# Tuning a minibinder against Paenibacillus MutT

The target was the Paenibacillus protein annotated as DNA mismatch repair protein MutT, or possibly one domain of it: MIAQAIVIQDNQVLMVRQAVQRGDIVWNFPGGGIEDHESPEQACIRELYEETGYNVRITGLLHVENEKYTYIAEIIGGGLFLDTTKDWNQDIIELAWIDLNDREKFDGITTPMLMLYLQETNDQPSHIPNQDSADLP

The starting binder had 82 residues: GRRELTEEEREVHKITQEEKMEMYDRLEEKAEELFKRNNNSLTFSDEEWEELGRIAAEYGVPEKFLEGYVPYAYYLYIQSLQ

The site had two parts. The binder's N-terminal loop and helix 1 lay against target residues including I2, V20, V26 and K68. Helices 2 and 4 covered the target's stretch from L100 to L118, which mixes charged side chains, hydrophobic ones and accessible backbone.

All structures and binding effects here are predictions, not measurements. Each mutant was built on and compared with the reference, meaning the best design up to that point.

## 1. R3S and K14E

Predicted affinity fell with R3S plus K14E, so the starting design remained the reference. Binder R3, in the opening loop, had rested against target I2 near the like-charged K68, while binder K14 in helix 1 only grazed target R22. The mutant could not be placed reliably, so its contacts offered no explanation, and neither swap could be singled out.

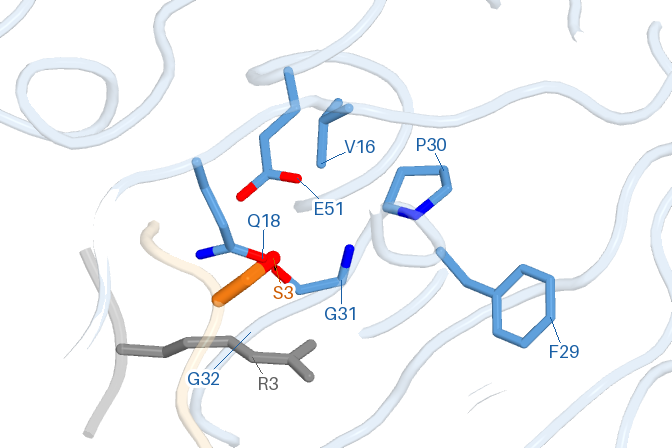
R3S, with the old side chain in gray, the new one in orange, and target residues including Q18, F29 and G31 in blue. Throughout, dashed lines are the polar contacts of just the one model drawn; only those that persist from model to model count as bonds in the text.

## 2. E9D

The modelled outcome of E9D was essentially no change, and the swap was not kept. Shortening this helix 1 side chain removed its salt bridge to target K68 but preserved packing against target I109. The pose shifted and binder R3 gained a hydrogen bond to the target's G31 backbone, which may have compensated.

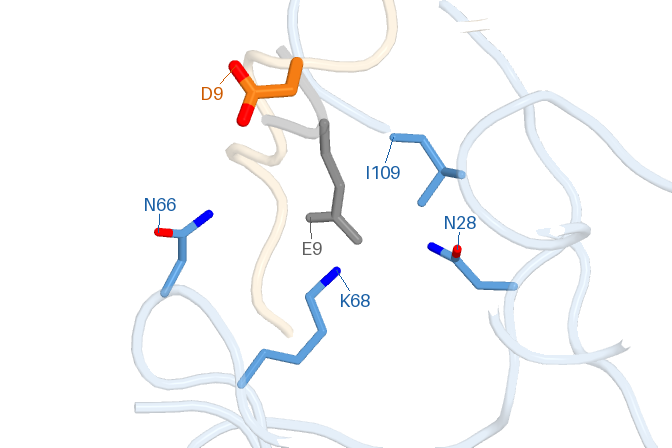
E9D beside target N66, K68 and I109.

## 3. Y72H and L76Y

With Y72H and L76Y, the computed interface was far worse than the reference's, and both were dropped. In helix 4, binder Y72 had hydrogen-bonded to the target's L100 backbone and nestled among R103, F106, T111, L114 and M115. Binder L76 had touched target N101. The mutant gave no trustworthy pose. A smaller, more polar histidine plausibly could not fill the tyrosine's place, though added bulk at 76 may also have hurt.

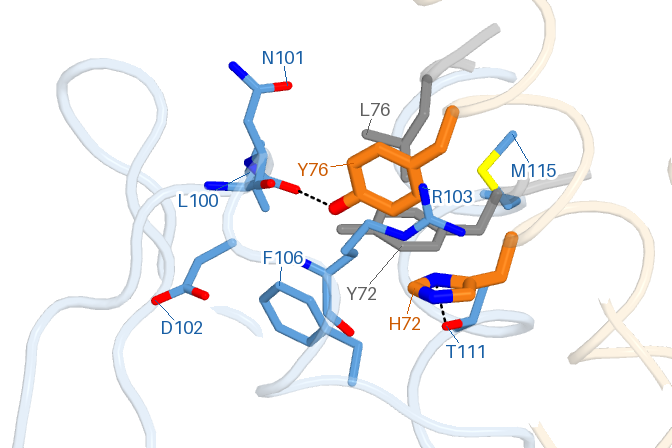
Y72H and L76Y among target L100, N101, R103, F106 and M115.

## 4. P71E

What P71E did, basically, was boost predicted binding by a lot, making this mutant the reference. Both residues leaned on target M115. Elsewhere, binder H13 gained a hydrogen bond to target D107, and binder K20 bonded to the target backbone at E104 and F106, while binder K64 lost its salt bridge to target E65. Proline lacks a backbone NH and restricts helix geometry, so removing it may have let helix 4 settle better.

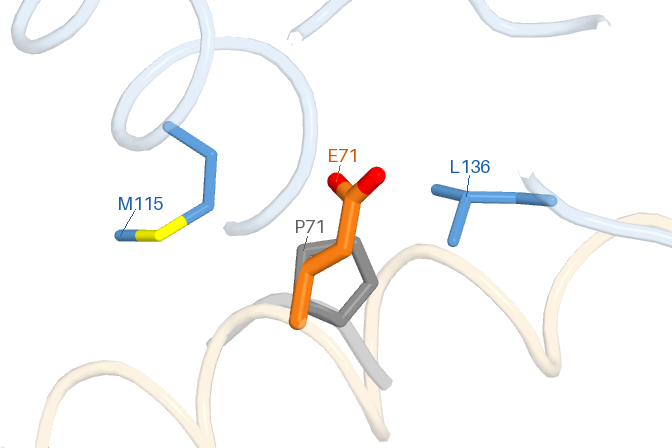
P71E next to target M115 and L136.

## 5. Y75W and L76F

Taken together, Y75W and L76F appeared to disfavor binding in the model and were discarded. In helix 4, tryptophan kept the tyrosine's contacts with target M115, L118 and P125 and added L100 and N101. Phenylalanine kept target N101 and added R103. The larger rings touched more of the target, so the contacts did not explain the loss.

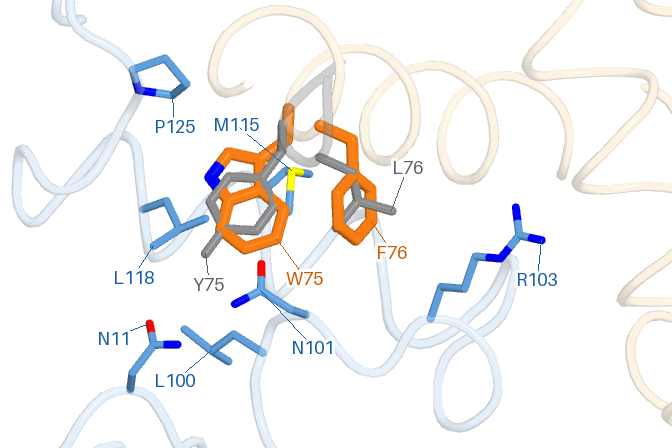
Y75W and L76F with target L100, N101, R103, M115, L118 and P125.

## 6. I78L

Expected affinity was about unaltered by I78L, so the reference stood. The helix 4 isoleucine had touched target P125, whereas leucine found no lasting partner. That hydrophobic contact probably contributed little.

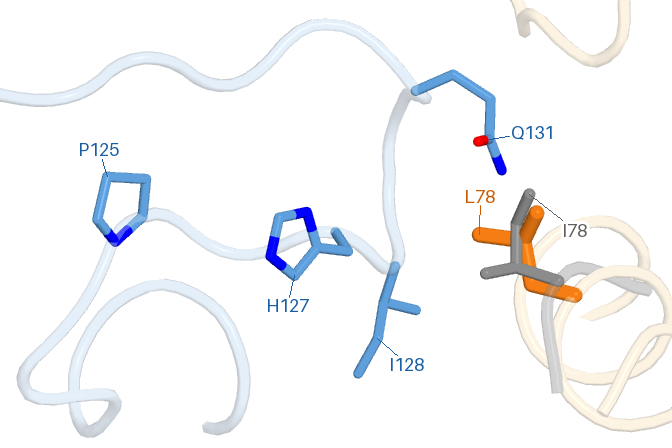
I78L near target P125, H127 and I128.

## 7. L42Y and E71K

The predicted result of L42Y with E71K was no real change, and neither was carried forward. Binder loop position 42 had no persistent target contact before or after, and binder K71 lay against target M115 as the glutamate had. Tolerance of this charge reversal suggested that the earlier gain at 71 came from losing proline more than from adding an acid.

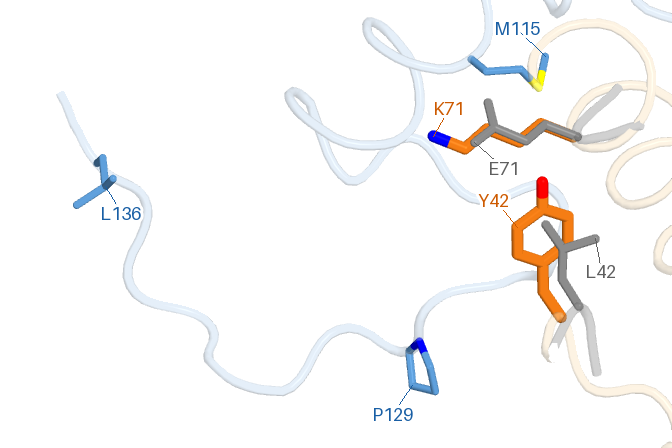
E71K and L42Y, shown with target M115, P129 and L136.

## 8. L5K

The modelled interface for L5K was worse than the reference's, so leucine stayed. This loop residue had packed against target V20. Lysine instead reached target N28 and hydrogen-bonded to the F29 backbone. The pose moved, and binder E8 lost its hydrogen bond to target N66. A charged side chain was probably a poor match for the hydrophobic valine.

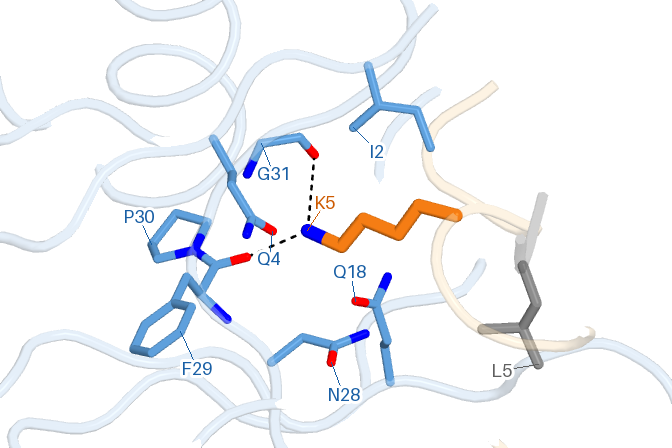
L5K with target Q18, N28, F29 and G31.

## 9. G1S and R10Q

G1S and R10Q basically boosted predicted binding, and the pair entered the reference. Binder G1 had made backbone hydrogen bonds to target E47 and E51, while serine only brushed target D91. In helix 1, R10 had hardly reached target Q21, while glutamine packed against target R22.

Binder R2 also gained contacts with target A19 and V20, and binder R3 a hydrogen bond to target Q18. Removing a positive charge near target R22 may have helped, but neither swap was tested alone.

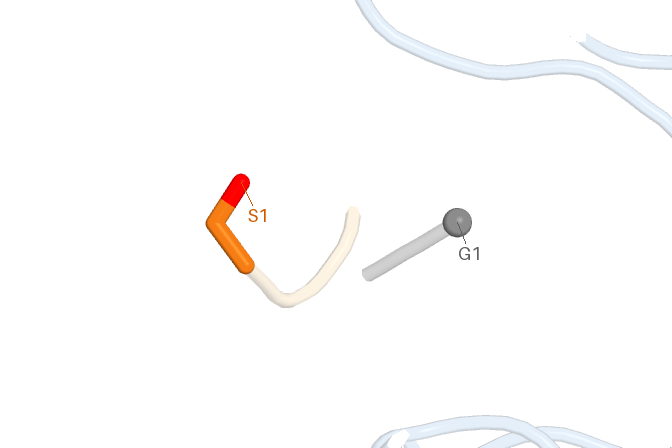
G1S, with the old binder laid onto the new pose and no target residue close enough to draw.

## 10. E33K

Taken on its own, E33K appeared to favor binding in the prediction, and it joined the reference. Neither side chain at this helix 2 position held a contact with the target. Elsewhere, binder R3 gained packing against target G31, and binder K20 against target F106 and D107, while other contacts lapsed. An effect on overall charge or helix positioning was conceivable, but no direct contact explained the gain.

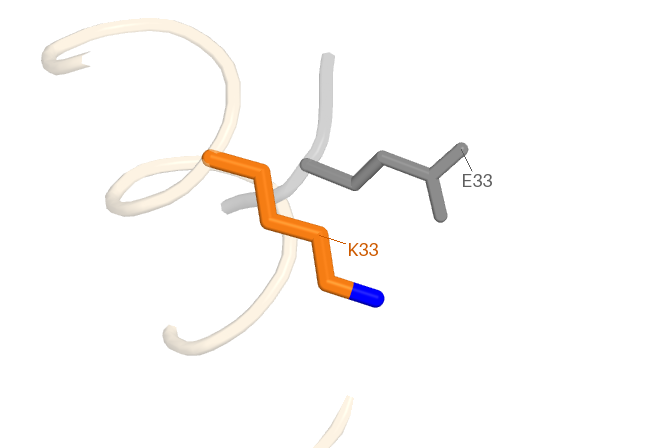
E33K, with no target residue near enough to appear.

## 11. L76I

Computed affinity was roughly unaltered by L76I, and leucine was retained. The isoleucine in helix 4 still touched target N101 but no longer reached R103, and binder Y75 lost a hydrogen bond to target N101. Both lost interactions seemed dispensable.

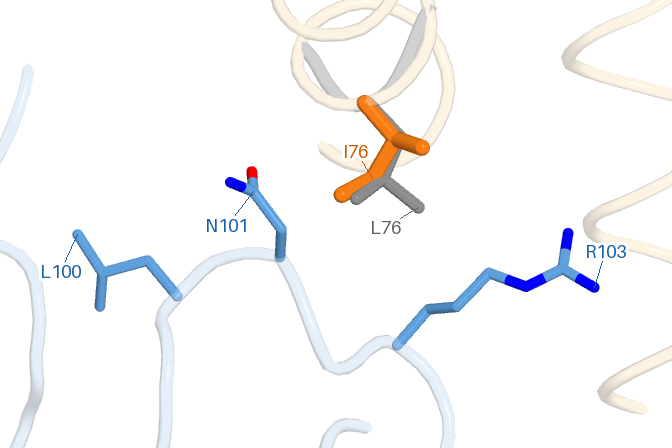
L76I beside target L100, N101 and R103.

## 12. G68F

The outcome of G68F was a large loss in predicted binding, and it was rejected. The helix 4 glycine had made a backbone hydrogen bond to target T111. Phenylalanine gave that up and pressed against target P112 and M115, while binder K20 lost its packing against target F106 and D107. Having no side chain here probably allowed a close approach that the ring obstructed.

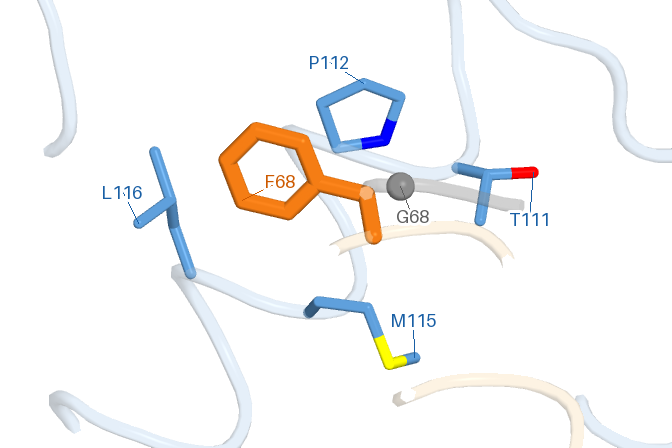
G68F against target T111, P112, M115 and L116.

## 13. K64Q

The computed interface for K64Q was far worse than the reference's, so lysine stayed. Binder K64 in helix 4 was again salt-bridged to target E65 in this reference, and neutral glutamine made no stable contact. Binder K20 also lost packing against target F106, and binder Y72 against target L114. The missing charge pair likely mattered, though it may not be the whole story, since P71E had improved the design while losing that bridge.

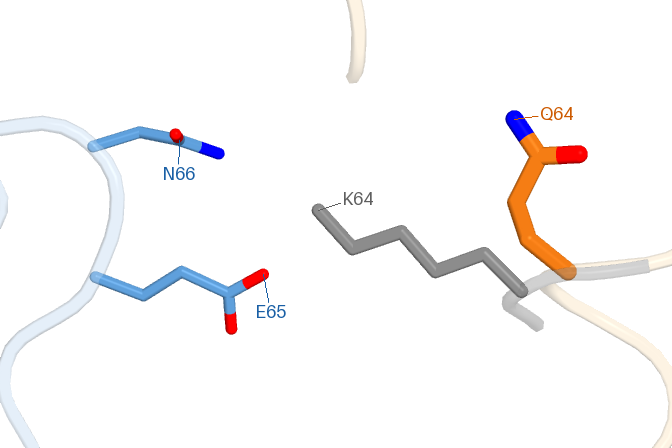
K64Q near target E65 and N66.

## 14. R3V and Q82M

R3V and Q82M basically left predicted binding as it was, and were not adopted. Binder R3 had touched target I2 and G31 and hydrogen-bonded to target Q4 and the F29 and G31 backbones. Valine kept only the I2 contact. The binder's last residue, 82, engaged nothing consistently either way. The arginine's hydrogen bonds may have earned little more than the cost of ordering and desolvating a flexible side chain.

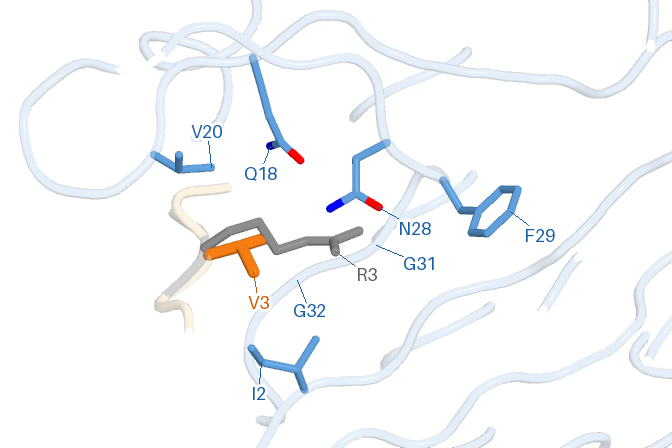
R3V with target I2, Q18, F29 and G31.

## 15. L5V and K64F

As a pair, L5V and K64F appeared to disfavor modelled binding strongly, and both were set aside. The loop valine preserved leucine's contact with target V20 and its backbone hydrogen bond to target Q21. Phenylalanine at 64 lost the salt bridge to target E65 and merely skimmed target G108 and I109. Given K64Q, losing the lysine was the likelier cause, although L5V was never isolated.

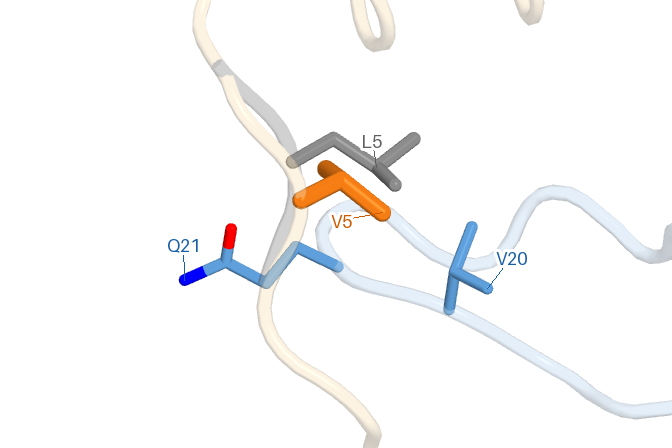
L5V beside target V20 and Q21.

## 16. Q17D

Predicted affinity was about the same with Q17D, so the reference stood. The helix 2 glutamine had hydrogen-bonded to the backbone of target E104. Aspartate lost that bond and put a negative charge near the same glutamate. New hydrogen bonds from binder S1 to target G33 and E51 may have offset the cost, or the position may simply have been forgiving.

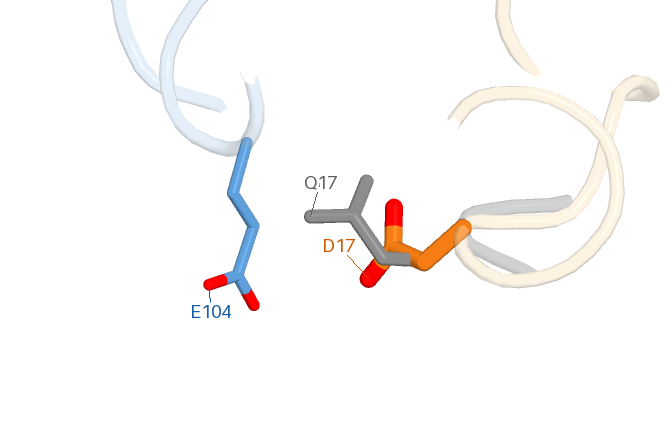
Q17D next to target E104.

## 17. D25I

The modelled result of D25I was a large loss of binding, and aspartate stayed. Binder D25 in helix 2 had formed a salt bridge with target R103, whereas isoleucine held on to nothing. Binder K20 lost packing against target F106, and binder Y72 against target L114, suggesting that the bridge helped seat the surrounding patch.

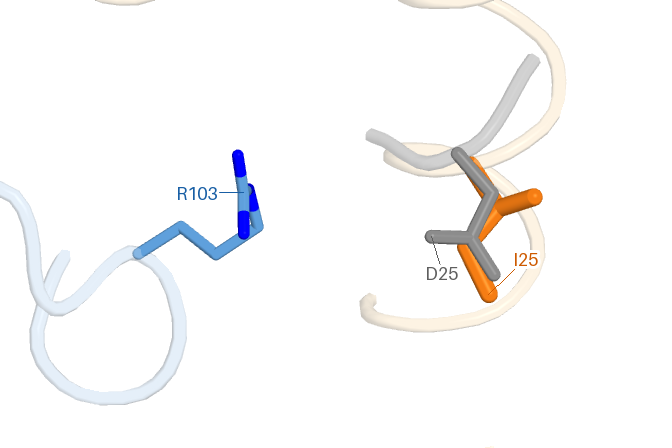
D25I beside target R103.

## The best design and what this target wants

The best design carried G1S, R10Q, E33K and P71E: SRRELTEEEQEVHKITQEEKMEMYDRLEEKAEKLFKRNNNSLTFSDEEWEELGRIAAEYGVPEKFLEGYVEYAYYLYIQSLQ

It was predicted to bind far better than the starting design, with a confidently modelled interface.

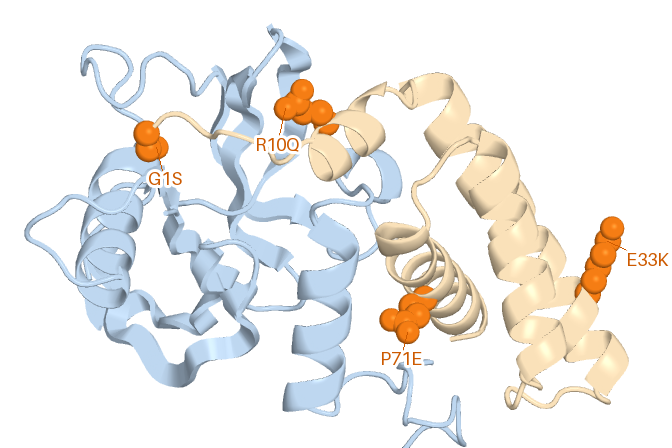
The whole final complex, with the target in pale blue, the binder in pale orange and the changed side chains as orange spheres.

The predictions favored a binder anchored by helices 2 and 4, with complementary charges at two places: an acid at binder 25 facing target R103, and lysine at binder 64 facing target E65. They also favored glycine at binder 68, where the backbone met target T111. Binder Y72 looked like the central aromatic anchor, although it was only changed alongside another residue. At binder 71, a long, helix-friendly side chain of either charge seemed preferable to proline.

Toward the N-terminus, the models preferred hydrophobic leucine over lysine at binder 5, against target V20. They also favored binder S1 and Q10 as a pair, and K33 away from the interface. Binder positions 3, 9, 17, 76 and 78 each tolerated a swap that removed contacts.

The things to avoid, by these predictions, were removing the charges at binder 25 and 64, putting bulk at 68, and enlarging 75 and 76 together. Touching more of this target did not reliably improve predicted binding.